# A nanobody against a zinc ribbon protein

Let's begin with a phenylalanine. It sits beside a valine, between two cysteines, in a loop of our target, a zinc ribbon domain-containing protein from Actinomycetes. Our binder is a 115-residue nanobody. Every structure and every effect on binding here comes from computation, not experiment.

Here is the target: MAERGRSYRYVGPIELKAAVRPGDGGRRIGSAADFDGWITEQSAAELAEPFTFVVGMGGVLRLAPRRSEHVACAGGDMVRSAGEISFMREADRWTVSEVSNQSTGYCPDVTSRAEVARALDAAELQRPSGFTHEVVFRRCPDCQERNIVREDDFVCVFCGSDLPAAWNVDPTT

And here is the starting nanobody: QLQLVESGGGLVQAGGSMRLSCAASRNIIGYMMGWHRQAPGKQRELVAKIEGGDTDYADSVKGRFTISRDNTKNTVYLQMNSLKVEDTAVYYCAAANPRYLEAYWGQGTQVTVSS

Backbone model:
Amino acid sequence: MAERGRSYRYVGPIELKAAVRPGDGGRRIGSAADFDGWITEQSAAELAEPFTFVVGMGGVLRLAPRRSEHVACAGGDMVRSAGEISFMREADRWTVSEVSNQSTGYCPDVTSRAEVARALDAAELQRPSGFTHEVVFRRCPDCQERNIVREDDFVCVFCGSDLPAAWNVDPTT
Amino acid sequence: QLQLVESGGGLVQAGGSMRLSCAASRNIIGYMMGWHRQAPGKQRELVAKIEGGDTDYADSVKGRFTISRDNTKNTVYLQMNSLKVEDTAVYYCAAANPRYLEAYWGQGTQVTVSS
Repeated sequence: MAERGRSYRYVGPIELKAAVRPGDGGRRIGSAADFDGWITEQSAAELAEPFTFVVGMGGVLRLAPRRSEHVACAGGDMVRSAGEISFMREADRWTVSEVSNQSTGYCPDVTSRAEVARALDAAELQRPSGFTHEVVFRRCPDCQERNIVREDDFVCVFCGSDLPAAWNVDPTT
Repeated sequence: QLQLVESGGGLVQAGGSMRLSCAASRNIIGYMMGWHRQAPGKQRELVAKIEGGDTDYADSVKGRFTISRDNTKNTVYLQMNSLKVEDTAVYYCAAANPRYLEAYWGQGTQVTVSS
């Protein structure tokens, strides 16, 4: 089945989800106007660091400061993707300089890049063709521990068993 | 931000012994520490791991290899006895914390067992 449209539920430490309060969600960025309003609120120091992002179930980008948990940025909800994103001003416009799927709380697959691309296009942001830094997440079927695959080495760091070729982090359907 | 540096590798005759060390840049309490190895043309495999006081070993090394750690020195050891030619590999130290998906690897140290 195609990965397009897959939802990712929170799989990180439960206390971090439990700490999410009403109103904690990241800033909704559904248009160029939304982005223009949000970016003017950011300091030079904030812009020098990546932001936390999620793509919500409605396909809309949400942004939060770097220190924010992805689960808080999502308001505790499921996501279409999650990671980190940086912006750069080139001439008279803002572009996405870096974007990743690095979220250990949601462990989104690299194929979620399509959802991120659509959300960024709705904000009329120039962007890379996909993630500038890809993180490959797998759950070890033998010990159930989640892994980040490095250098195409599909071996569980915890038990040494083989990791699957396809994304499998969420064991429930 | 945990750096791991392996040492102690080299050339050894079959039947011999060798001790590998893995120095961590910070406190290793709370981490699962392990040794993996990768022989030419093979996948990396877990050799030994230690978590708290519990140890576990690959069947191919059980009884010959011993993992231990010294938390006061932030160091993990692999004592390898009765070495065989098939133990020839690059040996990697690893530290993992499954709660936060933290995994750190050293650069590796070559062990070559000659007949």

Numbering runs sequentially along each chain, with no antibody scheme. Each step mutates the working design, the best nanobody so far, and is judged against it.

## The CDR loops and their partners

Step one. With M32→V/L101→R, the modelled complex seems more loosely bound. The binder's M32, in CDR1, rests on our phenylalanine, target F158, while L101, in CDR3, lies against target T104, F137 and R146. The variant cannot be placed reliably, so we have no new contacts to read and cannot blame either mutation alone.

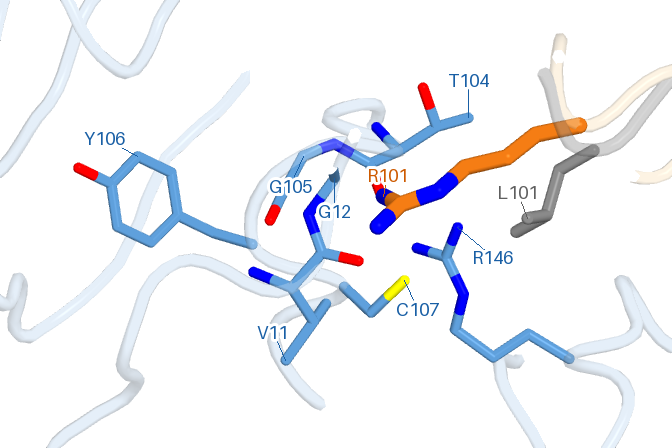
L101→R, laid onto the earlier design's pose near target T104, C107 and R146, with the old side chain gray, the new one orange and the target blue. Throughout, dashed lines are the polar contacts of just the one model drawn; the description keeps to bonds found in a majority of the models.

Step two is K49→S, in CDR2: a predicted regression from the working design. Lysine hydrogen-bonds to the backbone of target F158. Serine is probably too short to reach it, though the variant's pose is too uncertain to tell.

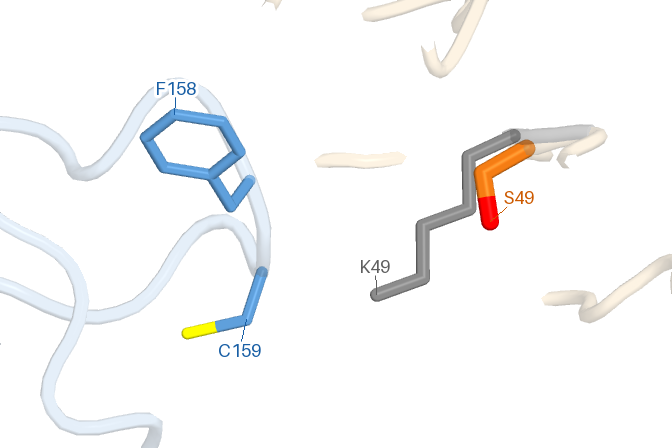
K49→S beside target F158 and C159.

In step three, the computed effect of R99→T/L101→W on binding is a reduction. These CDR3 mutations replace an arginine salt-bridged to target E15 and the leucine we just met. Tryptophan may be too bulky there, but no dependable pose emerges to show it.

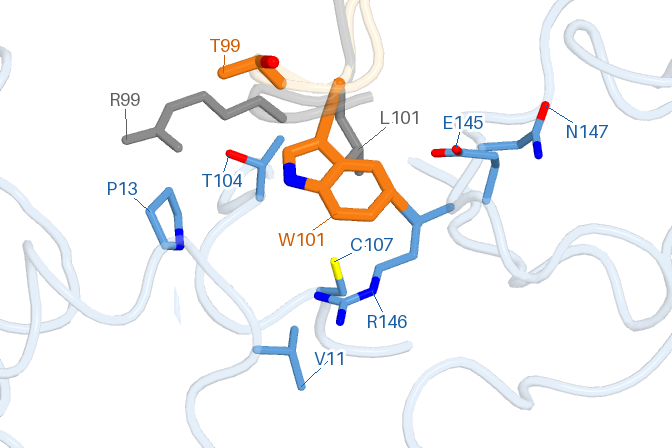
R99→T/L101→W near target P13, T104 and R146.

Step four, L101→I/A103→D, has weakened binding as its predicted consequence. CDR3's A103 touches target V157, and its backbone hydrogen-bonds to target R150. The variant finds no convincing placement. A charge beside valine could be costly, but so could reshaping the leucine.

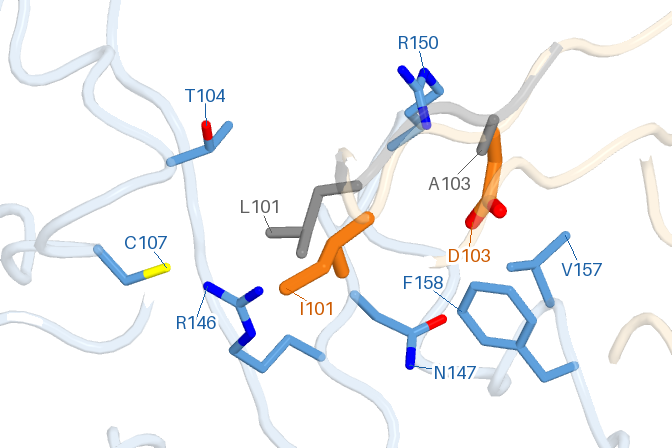
L101→I/A103→D, laid onto the earlier design's pose near target T104, R146, R150 and V157.

In step five, the A103→R variant shows reduced binding in the prediction. Its pose is uncertain too. Arginine is long and positive, plausibly an awkward neighbour for both target V157 and R150.

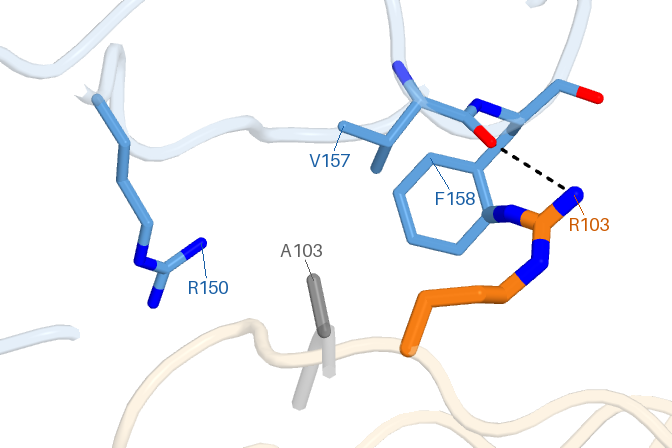
A103→R near target R150, V157 and F158.

Step six, K49→W, appears detrimental to modelled binding, again without a trustworthy pose. Neither a small nor a large replacement serves, which suggests that lysine's flexible reach to the target F158 backbone is what matters.

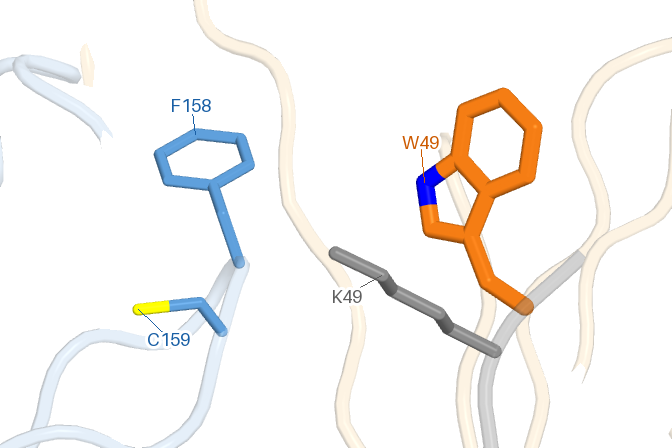
K49→W beside target F158 and C159.

Step seven. With R99→T alone, the modelled complex seems about as tightly bound. The salt bridge to target E15 goes, and threonine makes no lasting contact. So that bridge looks dispensable, and suspicion for step three falls on the tryptophan. Our working design is still the starting one.

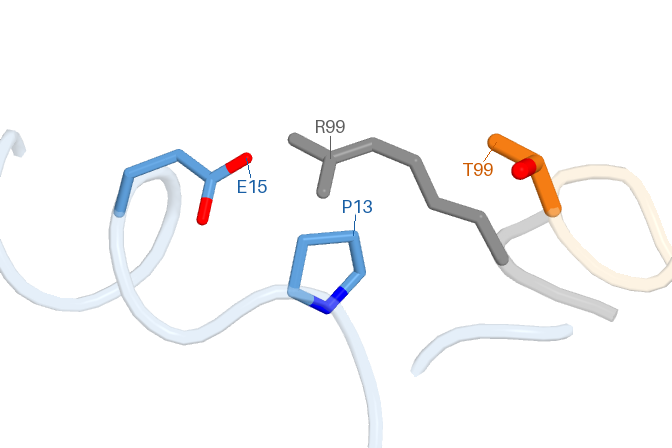
R99→T near target P13 and E15.

## The base of CDR3

Step eight is A94→I: a large predicted improvement on the working design. Alanine only grazes target V157, whereas isoleucine packs against it, probably filling a hydrophobic gap. Elsewhere, the binder's R44 gains a hydrogen bond to the target V155 backbone and its R99 meets target P13, while its A96 leaves V157. We carry I94 forward.

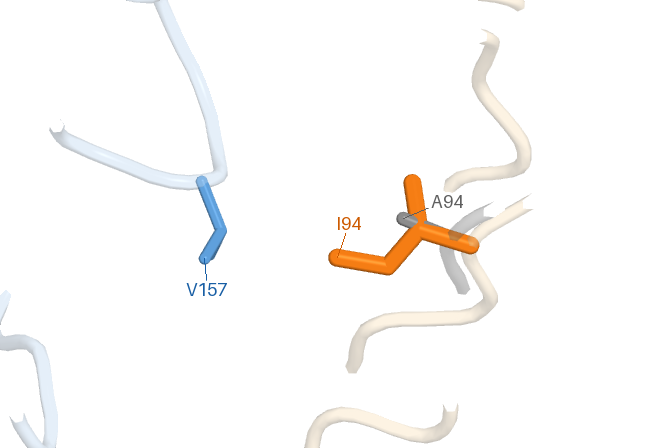
A94→I beside target V157.

## The middle of CDR3, and CDR1

In step nine, the computed effect of P98→R/R99→H on binding is an improvement. R98 keeps proline's packing against target E145 and F158, and adds a salt bridge to E145 and a hydrogen bond from its backbone to target R146. H99 trades the salt bridge with target E15 for a hydrogen bond, keeping its contacts with P13 and R146.

The binder's L46 and L101 also pick up target G160 and N147, respectively, though I94 slips off target V157. The new charge pair is a tempting explanation, but the mutations come together, so they share the credit. We keep both.

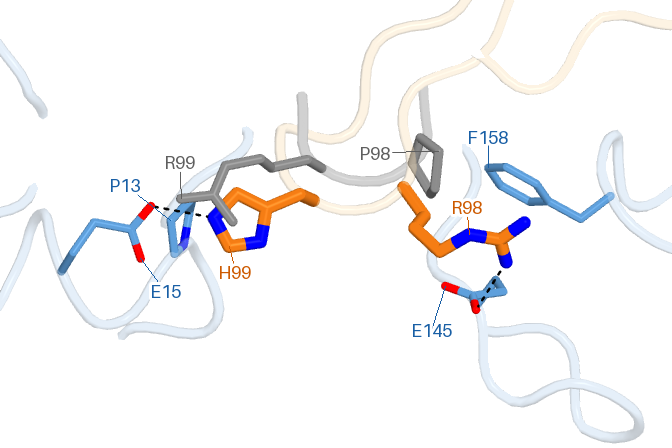
P98→R/R99→H with target P13, E15, E145 and F158.

Step ten, M32→W/Y100→M, has roughly preserved binding as its expected consequence. Tryptophan covers target V157 as well as F158. Meanwhile, CDR3 gives up a tyrosine resting on target P13 for a methionine that only brushes P13 and T104. The contact with target G160 and the binder's R98 backbone bond also go. Gains and losses may cancel, or all may be minor. We keep neither mutation.

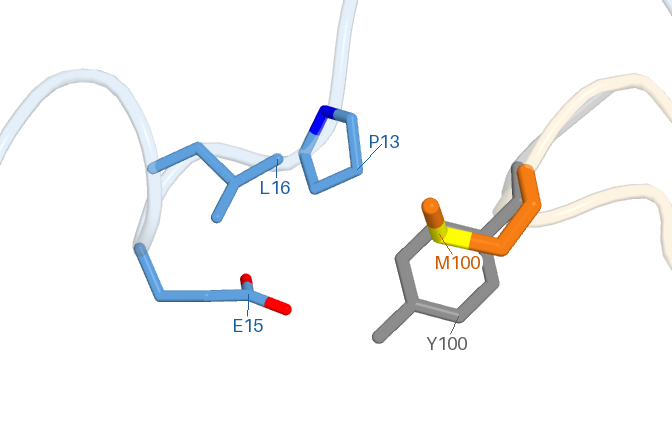
Y100→M near target P13, E15 and L16.

In step eleven, the M32→V variant shows essentially unchanged predicted binding. Valine meets target F158 as methionine does. Target V157 regains the binder's I94 but loses its W105, and the same G160 contact and R98 bond drop away. This tolerance points to L101→R as the likelier culprit in step one, although the background has since changed. M32 stays.

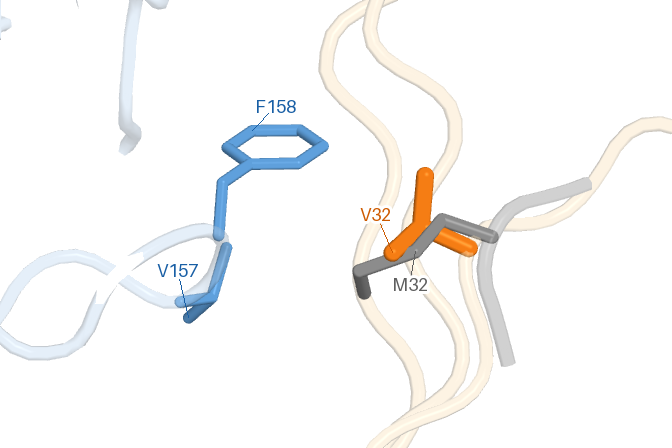
M32→V beside target V157 and F158.

Step twelve, Y100→F, appears inconsequential for computed binding. The ring still lies on target P13, so the hydroxyl seems unnecessary. The binder's I94 returns to target V157 without evident benefit, and we retain Y100.

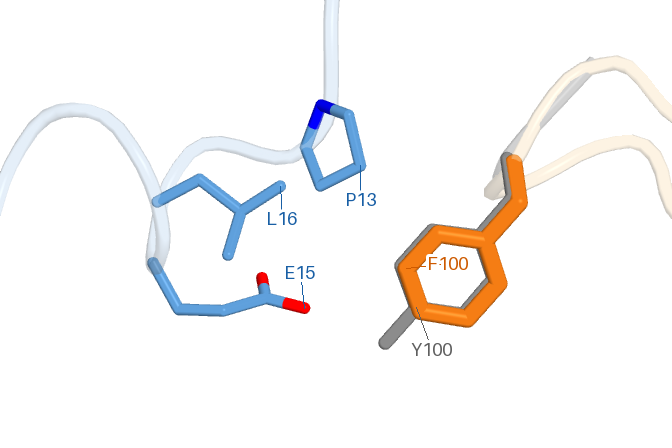
Y100→F near target P13, E15 and L16.

## The flanks of CDR3, around target V157

Step thirteen. With A103→L, the modelled complex seems more tightly bound. In the current working design, alanine has no persistent contact, whereas leucine reaches target I148 and V157. A larger aliphatic side chain plausibly suits those hydrophobic neighbours. The binder's I94 also settles back on V157, and its Y100 backbone hydrogen-bonds to target T104. L103 joins the working design.

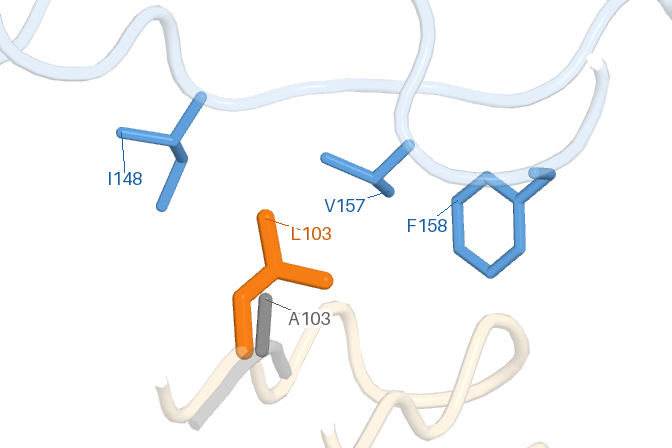
A103→L with target I148, V157 and F158.

Step fourteen is L103→V: no appreciable predicted change from the working design. Valine loses target I148 but holds V157, which suggests that covering V157 is the more important job. We stay with leucine.

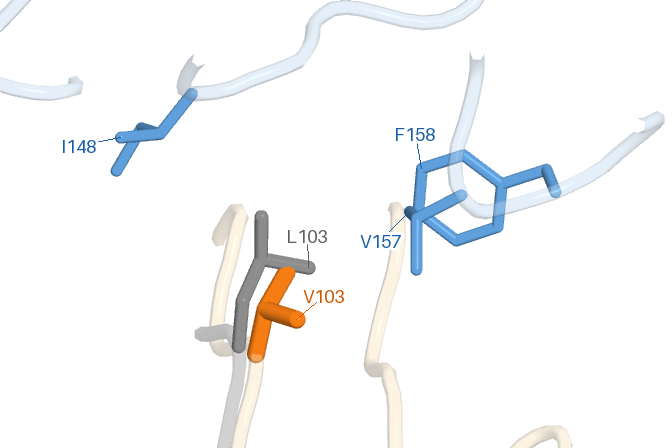
L103→V with target I148, V157 and F158.

In step fifteen, the computed effect of L103→Y on binding is a large reduction. Yet tyrosine keeps target I148 and V157, adds N147 and F158, and hydrogen-bonds to the R146 backbone. Its own contacts don't explain the result, so look at the rest of the binder. Although R44 gains packing on target V155, L46 loses target G160, Y100 its bond to target T104, and L101 its contact with target N147. Perhaps the ring fits only by disturbing its neighbours. Leucine remains.

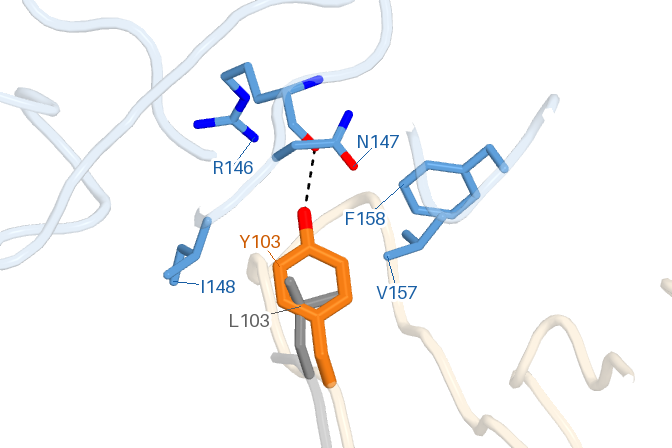
L103→Y among target R146, N147, I148, V157 and F158.

Step sixteen, I94→R, appears severely detrimental to predicted binding. Packing against target V157 gives way to a hydrogen bond with its backbone, and the nanobody shifts. Its L101 and L103 pick up target R150, but in the framework, H36 loses both its packing and its hydrogen bond to V157, and Q43 leaves target V155. A long, charged side chain probably cannot fit where isoleucine does. We keep I94.

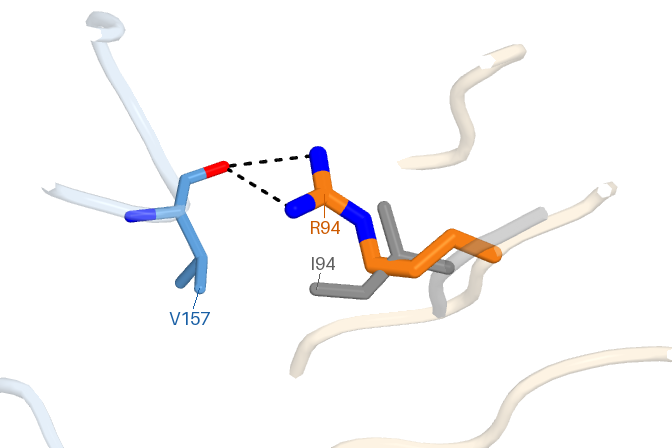
I94→R beside target V157.

## The whole interface

The best design, then, is the one from step thirteen, carrying A94→I/P98→R/R99→H/A103→L. It is predicted to bind far better than the start, and its interface is modelled with confidence.

Here is its sequence: QLQLVESGGGLVQAGGSMRLSCAASRNIIGYMMGWHRQAPGKQRELVAKIEGGDTDYADSVKGRFTISRDNTKNTVYLQMNSLKVEDTAVYYCIAANRHYLELYWGQGTQVTVSS

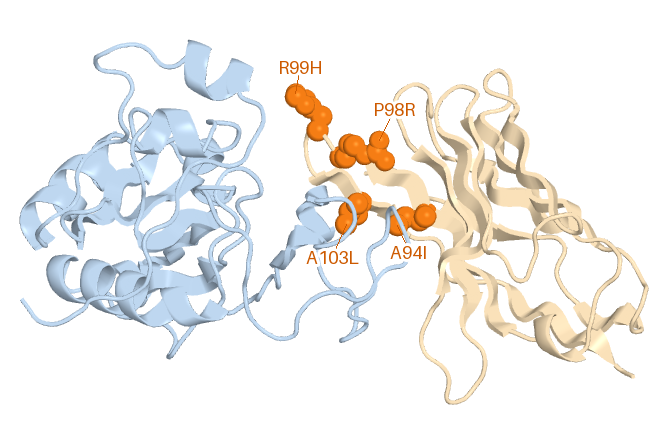
The whole final complex, with the target pale blue, the binder pale orange and the side chains that differ from the start as orange spheres.

So what does this target want? First, the predictions favor close packing around its V157 and F158. The binder's H36, I94, L103 and W105 surround the valine, while M32, A96 and R98 meet the phenylalanine. Isoleucine at 94 brings the largest predicted gain, and 103 takes leucine or valine.

Next, they favor polar partners around that patch. The binder's H36 and K49 hydrogen-bond to the target loop's backbone, and its Q43 and R44 engage target D162 and D153, though of these only K49 is probed by mutation. Binder R98, facing target E145, is favored together with H99. Leucine looks worth keeping at 101, against target T104, F137 and R146 through I148, although it is never mutated alone.

There is some latitude in the binder: valine serves at 32, threonine at 99 in the starting background, and phenylalanine at 100. The predictions advise against serine or tryptophan at 49, arginine at 94 or 103, and tyrosine at 103. At those two positions beside target V157, they favor a medium-sized, branched, hydrophobic side chain.